The binder, a nanobody, covers a patch of the Giardia intestinalis ARF GAP made up of a helix, a short strand and neighbouring loops.

Target sequence: MESDPLRNRLLAAQKATGTTCFDCGAKNPTWASIKLGIFLCMSCAGRHRSYGTHISFVRSLTLDKWTEDQVQLVEVGGNDSLLQYLQQEGISRPLQYQQTDLSSYRELLQERAAASYRNADPQKQSSSASSGSKAQPQAVVNTMVEDSPYRRTLGKIVRLE

Starting nanobody: EVQLVESGGGLVQAGDSLRLSCTASGRIPSDSLLAWFRQAPGKEREFVSVIDPKYDMIDYADSVRGRFSISADSAKNTVYLQMNSLKPEDTAVYYCAVVRPGNVDLADLDILVDHWGQGTQVTVSS

In silico complex, binder last:
Amino acid sequence: MESDPLRNRLLAAQKATGTTCFDCGAKNPTWASIKLGIFLCMSCAGRHRSYGTHISFVRSLTLDKWTEDQVQLVEVGGNDSLLQYLQQEGISRPLQYQQTDLSSYRELLQERAAASYRNADPQKQSSSASSGSKAQPQAVVNTMVEDSPYRRTLGKIVRLE
Amino acid sequence: EVQLVESGGGLVQAGDSLRLSCTASGRIPSDSLLAWFRQAPGKEREFVSVIDPKYDMIDYADSVRGRFSISADSAKNTVYLQMNSLKPEDTAVYYCAVVRPGNVDLADLDILVDHWGQGTQVTVSS
């Protein structure tokens, strides 16, 4: 068996949180949008390439090389994470990627990844907890929402179409 | 009106290489995918490889990844399958296909095929 720890983690993340394409529901997606932490079928990943890398940066789970940082983003993200974020913000699907400001969500994933790295050193962990809470830092989310004037101007994203 | 003609099949020994070509007559929609499938005797036709020439995206069945390579030449309306390190298990009729974009697992990609080629036989002896 070929031992590739990053690929094994990617496949585990896909099986845990990306069993279907985020956009269209096709089973067993083999692509991901790294910056959004979601899993996509090949056809939807192709469409994402037309949006530009600032919106969506897609890579193959099986053919491309991935870095530790990229793997961490999909691990702390996942399809359900973006779905929950869209529901909390009142953004409807199908998601209009070019017309929806997701910069706050991308920053949220970056903060989750950074927090996971800081907690990986047992020497540095205070005994804060057996409690295992995974609540998002609310201040980070609020800062990102305020940095997204398109959303504040419209009041609700659901009317983006 | 679109016709697909495969070529390059034949009888080879295990470990050999073959290159299949498939040329389309007529116009293929610009959002189409190009794919290779194969059917071994007594088995269902199965996905081998797919290319999206518009976005230069490629995928493979697990059984051929690392040994087979798909490519396309849009100027010639041609898709290729380079098959290296051939095994007796690769013995099959190989079909070229034009595939519309859609929402399926790669294993079920045949549901989206608009046009099939007639097939070319590849036989790999041990």

Numbering runs sequentially along each chain, not by an antibody scheme. The nanobody's CDR2 lies across the target's helical Met42, Ala45, Gly46, Arg49 and Ser50, and reaches Thr30 and Trp31 on the strand. Its framework meets the target's Thr62 and Leu63, while CDR3 meets Cys24, Lys27 and Asn28. All structures and binding outcomes here are computational predictions, and none has been measured.

## Positions 55 and 106

What happens when the binder's tyrosine 55 goes to alanine and leucine 106 to methionine? The variant is predicted to bind far more weakly, with no reliable pose. Tyr55 originally rests against the target's Gly46 and Ser50 and makes a backbone hydrogen bond to Arg49, while Leu106 only grazes Thr30. Losing the ring probably uncovers the helix, though the two substitutions cannot be separated.

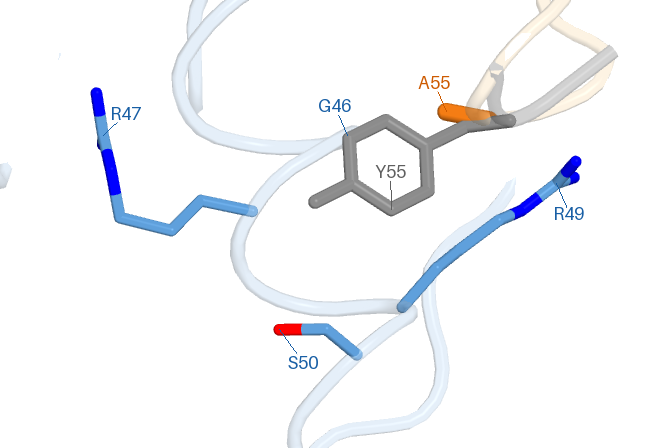
Tyrosine 55 to alanine near the target's Gly46, Arg49 and Ser50, with the old side chain gray, the new one orange and target residues blue. Here and below, any dashes link polar atoms that lie close in one sampled model; the text goes by what most predictions agree on, which may be fewer bonds.

## Positions 102 and 105

How does CDR3 take glycine 102 to arginine together with aspartate 105 to proline? The pair is predicted to diminish binding sharply, and the placement becomes uncertain. Gly102 sits just within reach of the target's Ser43, and Asp105 contacts Lys27 and hydrogen-bonds to Asn28. Arginine adds bulk, while proline restricts the backbone and lacks a polar side chain, so either could be responsible.

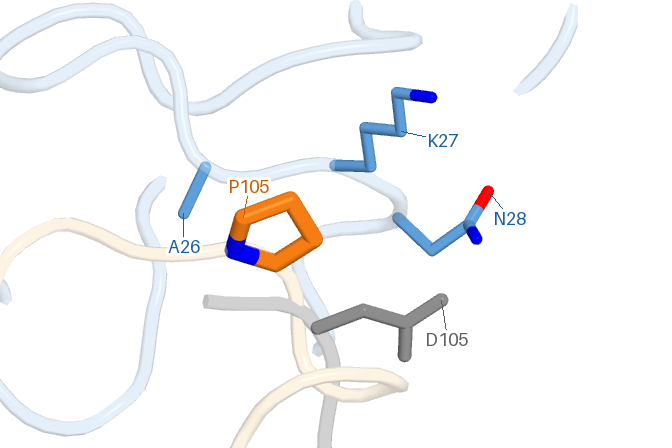
Aspartate 105 to proline beside the target's Ala26, Lys27 and Asn28.

## Positions 58 and 59

What about isoleucine 58 to methionine with aspartate 59 to arginine, in CDR2? This variant is predicted to bind much more weakly and finds no dependable fit. Ile58 ordinarily lies against the target's Leu63, and Asp59 hydrogen-bonds to Thr30. Replacing a short acceptor with a long, positive donor plausibly breaks that bond, although methionine may contribute too.

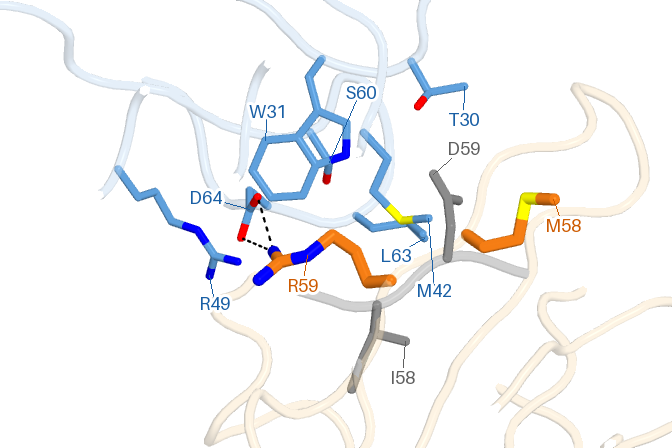
Isoleucine 58 to methionine and aspartate 59 to arginine, near the target's Thr30, Trp31 and Leu63.

## Positions 103 and 105

What follows from asparagine 103 to lysine and aspartate 105 to arginine? Together they are predicted to diminish binding greatly, leaving the pose unresolved. The binder's Asn103 normally contacts the target's Cys24, with Asp105 beside Lys27 and Asn28. Long, positive side chains may crowd this loop or be repelled by Lys27.

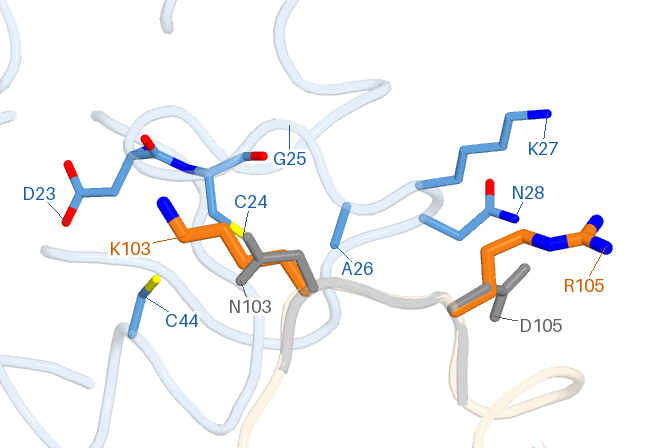
Asparagine 103 to lysine and aspartate 105 to arginine, near the target's Cys24, Lys27 and Asn28.

## Position 57

What does methionine 57 to glutamate do on its own? The variant is predicted to bind far more weakly, without a credible pose. The binder's Met57 nestles among the target's Trp31, Met42, Ala45, Gly46 and Arg49. Glutamate might seem a partner for that arginine, but the site is largely nonpolar, and burying a charge there probably costs too much.

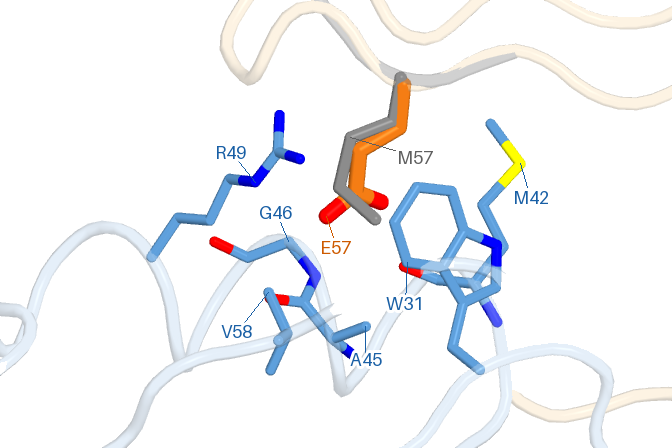
Methionine 57 to glutamate among the target's Trp31, Met42, Ala45, Gly46 and Arg49.

## Position 55

How does tyrosine 55 to phenylalanine fare? It is predicted to boost binding, and this variant becomes the best design so far. The pose shifts, and Phe55 retains the contacts with the target's Gly46 and Ser50 and the backbone hydrogen bond to Arg49, while now also leaning against that arginine. Dropping the hydroxyl may let the ring settle closer to the helix.

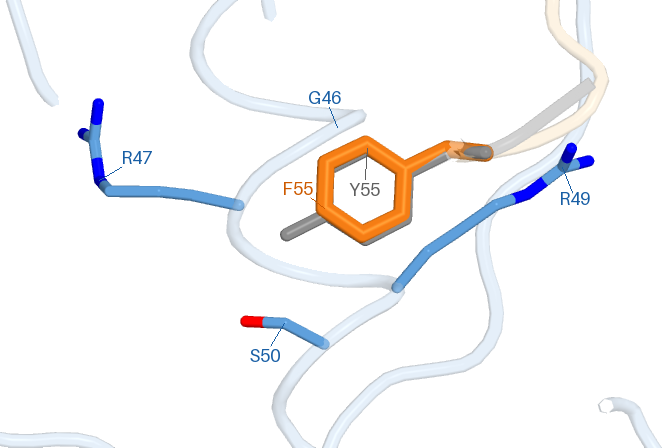
Tyrosine 55 to phenylalanine beside the target's Gly46, Arg49 and Ser50.

## Positions 33 and 103

With Phe55 in place, what comes of leucine 33 to methionine and asparagine 103 to serine? The variant is predicted to bind more tightly, and both substitutions are carried forward. In CDR1, Leu33 has no consistent target contact, whereas the flexible Met33 reaches the target's Met42. Ser103 touches Cys24 as asparagine does. The pose shifts, and the binder's Gly102 loses a backbone hydrogen bond to the target's Ser43. The added nonpolar contact is an appealing explanation, but neither substitution is tested alone.

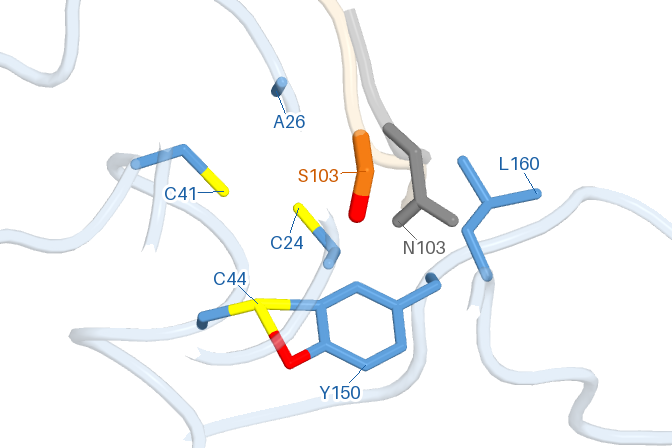
Asparagine 103 to serine near the target's Cys24, Ala26, Cys41 and Cys44.

## Positions 33 and 102

What if methionine 33 goes back to leucine while glycine 102 goes to tyrosine? Predicted binding is much weaker, and no convincing pose emerges. The variant gives up the methionine that meets the target's Met42 and puts a large ring near Ser43. Since earlier designs hold a pose with Leu33, crowding by tyrosine is the likelier cause, though unproven.

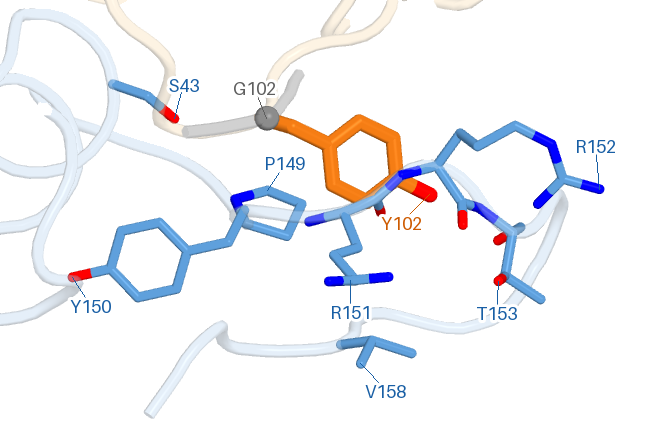
Glycine 102 to tyrosine near the target's Ser43, Pro149 and Tyr150.

## Position 52

What is the effect of aspartate 52 to arginine? It is predicted to diminish binding severely. The binder's Asp52 only brushes the target's Met42, whereas Arg52 hydrogen-bonds to the backbone of Ser43, and Gly102 regains its own bond to that serine. These added bonds do not explain the loss, but the pose shifts, perhaps to accommodate the longer side chain.

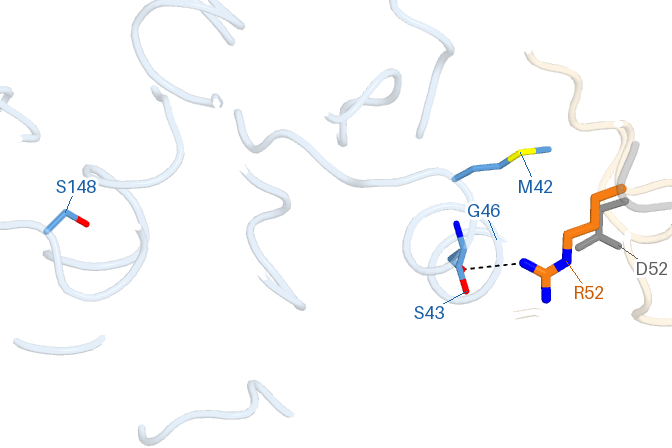
Aspartate 52 to arginine near the target's Met42, Ser43 and Gly46.

## Position 59

How about aspartate 59 to methionine? The variant is predicted to bind far more weakly and cannot be placed reliably. In the best design so far, Asp59 hydrogen-bonds to both Thr30 and Trp31 of the target, a role methionine fills poorly. With the earlier arginine variant, this suggests that the strand needs a short hydrogen-bond acceptor opposite it.

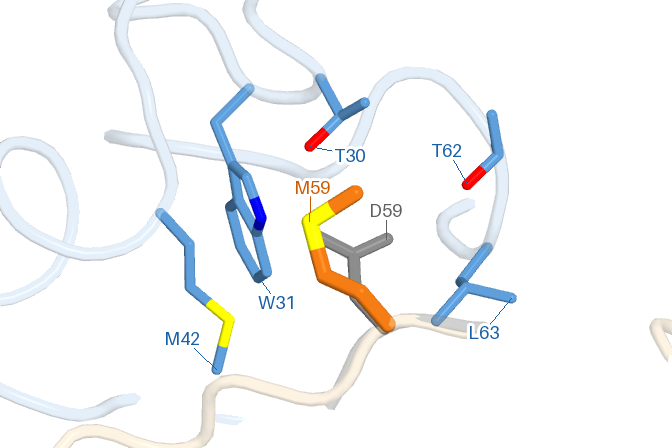
Aspartate 59 to methionine beside the target's Thr30 and Trp31.

## Position 51

Does isoleucine 51 to valine make a difference? Binding is predicted to stay about the same, so Ile51 remains. Both side chains are branched and nonpolar, and either residue only skims the target's Met42. The pose shifts and the binder's Gly102 recovers its backbone bond to the target's Ser43, without evident benefit.

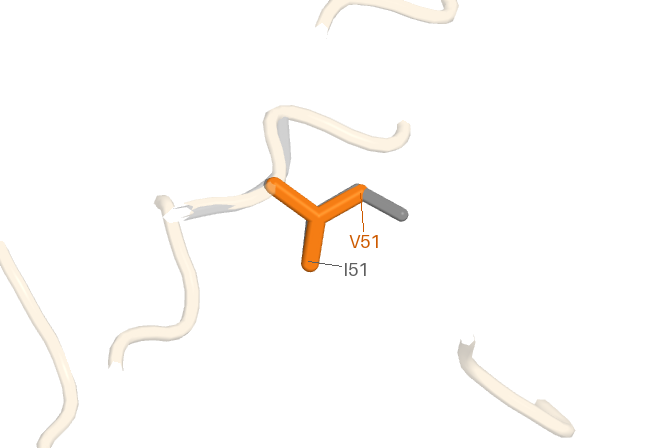
Isoleucine 51 to valine, with no target residue close enough to be drawn.

## An aromatic ring at position 105

What happens with aspartate 105 to tyrosine? This substitution is predicted to diminish binding markedly. The binder's Asp105 contacts and hydrogen-bonds to the target's Asn28, whereas Tyr105 lies against Lys27 instead, in a shifted pose. Gly102 again bonds to the target's Ser43, but that apparently cannot make up for losing Asn28.

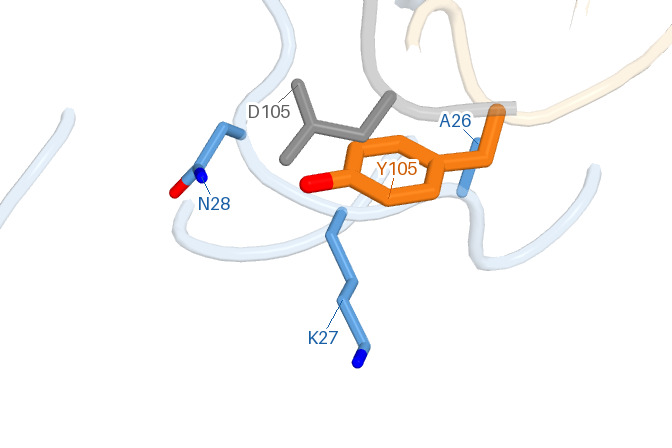
Aspartate 105 to tyrosine beside the target's Ala26, Lys27 and Asn28.

## An amide at position 105

And what of aspartate 105 to glutamine? The variant is predicted to bind more tightly and becomes the best design so far. Gln105 keeps the hydrogen bond to the target's Asn28 and also rests against Lys27, probably thanks to its extra length. A negative charge thus appears unnecessary here. The Gly102 bond to the target's Ser43 returns too, but it also forms with tyrosine, so it cannot alone explain the gain.

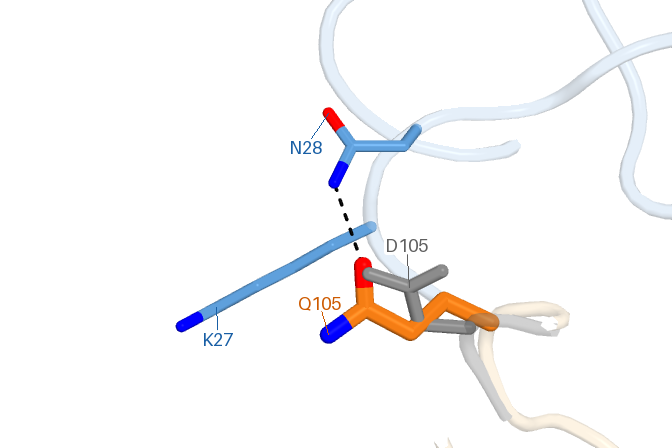
Aspartate 105 to glutamine beside the target's Lys27 and Asn28.

## Position 52 alongside Gln105

How does aspartate 52 to arginine behave now that Gln105 is present? The variant is again predicted to bind more weakly, though the drop is less severe, and Asp52 stays. As before, Arg52 trades a glancing contact with the target's Met42 for a hydrogen bond to the backbone of Ser43. The contacts leave the loss unexplained, though size or charge may be at fault.

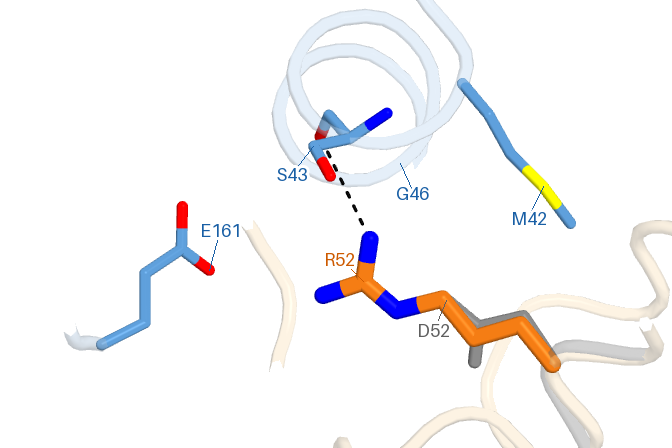
Aspartate 52 to arginine near the target's Met42, Ser43, Gly46 and Glu161.

## Position 58

What does isoleucine 58 to valine change? Predicted binding is essentially unchanged, and Ile58 is retained. Isoleucine sits firmly against the target's Leu63, while the shorter valine makes only light contact with Trp31, Met42 and Leu63. The position seems to tolerate a little less nonpolar bulk.

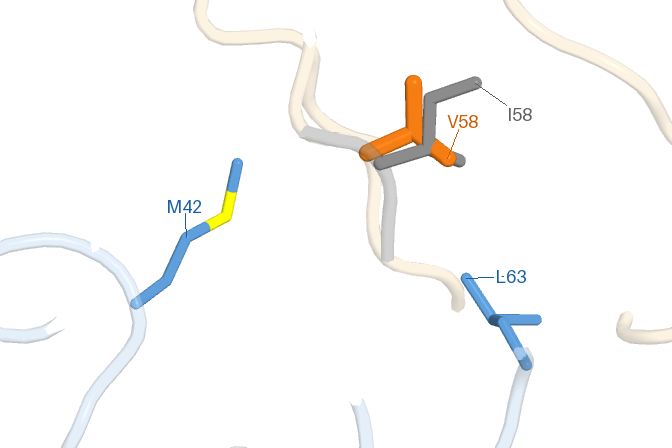
Isoleucine 58 to valine near the target's Met42 and Leu63.

## Positions 104 and 111

What results from valine 104 to alanine with isoleucine 111 to threonine? The variant is predicted to bind much more weakly, with no trustworthy pose. The binder's Val104 merely grazes the target's Ala26 and Cys41, and Ile111 makes no lasting contact, so the interface offers little explanation. One or both may support the shape of CDR3.

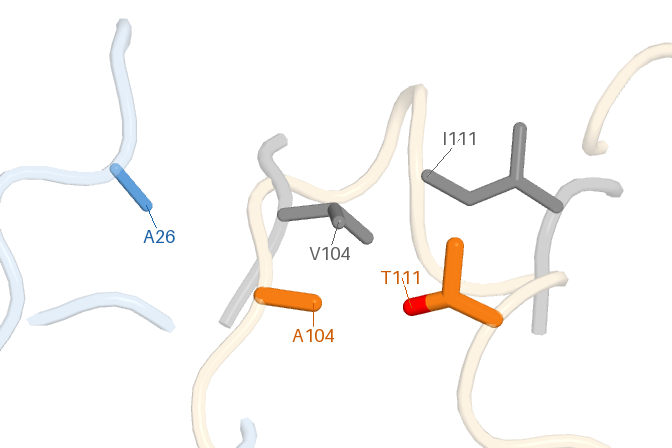
Valine 104 to alanine and isoleucine 111 to threonine, with the target's Ala26.

## What the target wants

The best design overall carries leucine 33 to methionine, tyrosine 55 to phenylalanine, asparagine 103 to serine and aspartate 105 to glutamine. It is predicted to bind far more tightly than the starting nanobody, with a confidently modelled interface.

Final nanobody: EVQLVESGGGLVQAGDSLRLSCTASGRIPSDSMLAWFRQAPGKEREFVSVIDPKFDMIDYADSVRGRFSISADSAKNTVYLQMNSLKPEDTAVYYCAVVRPGSVQLADLDILVDHWGQGTQVTVSS

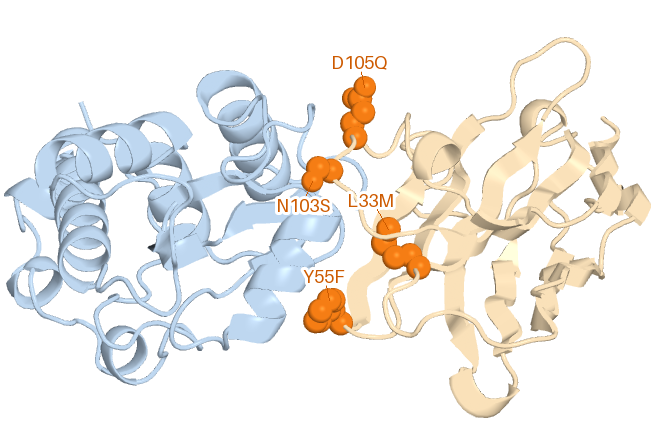
The final complex, with the target pale blue, the binder pale orange and side chains that differ from the start as orange spheres.

The predictions favor a nonpolar cover for the target's helix: Met57 among Trp31, Met42 and Ala45, the Phe55 ring over Gly46, Arg49 and Ser50, and Met33 and Val50 against Met42. The binder's Ile58, Tyr60 and Arg65 meet the target's Leu63, and valine serves about as well at 58.

Around that core, they favor well-placed polar groups: Asp59 bonding to the target's Thr30 and Trp31, and Gln105 bonding to Asn28 while reaching Lys27. The binder's small Gly102 and Ser103 sit by the target's Ser43 and Cys24.

They argue against glutamate at binder position 57, arginine at 52, methionine at 59 and tyrosine at 105. Less certainly, because these come from paired substitutions, they discourage removing the ring at 55, enlarging 102, adding positive charge at 59, 103 or 105, putting proline at 105, and trimming Val104 and Ile111 together.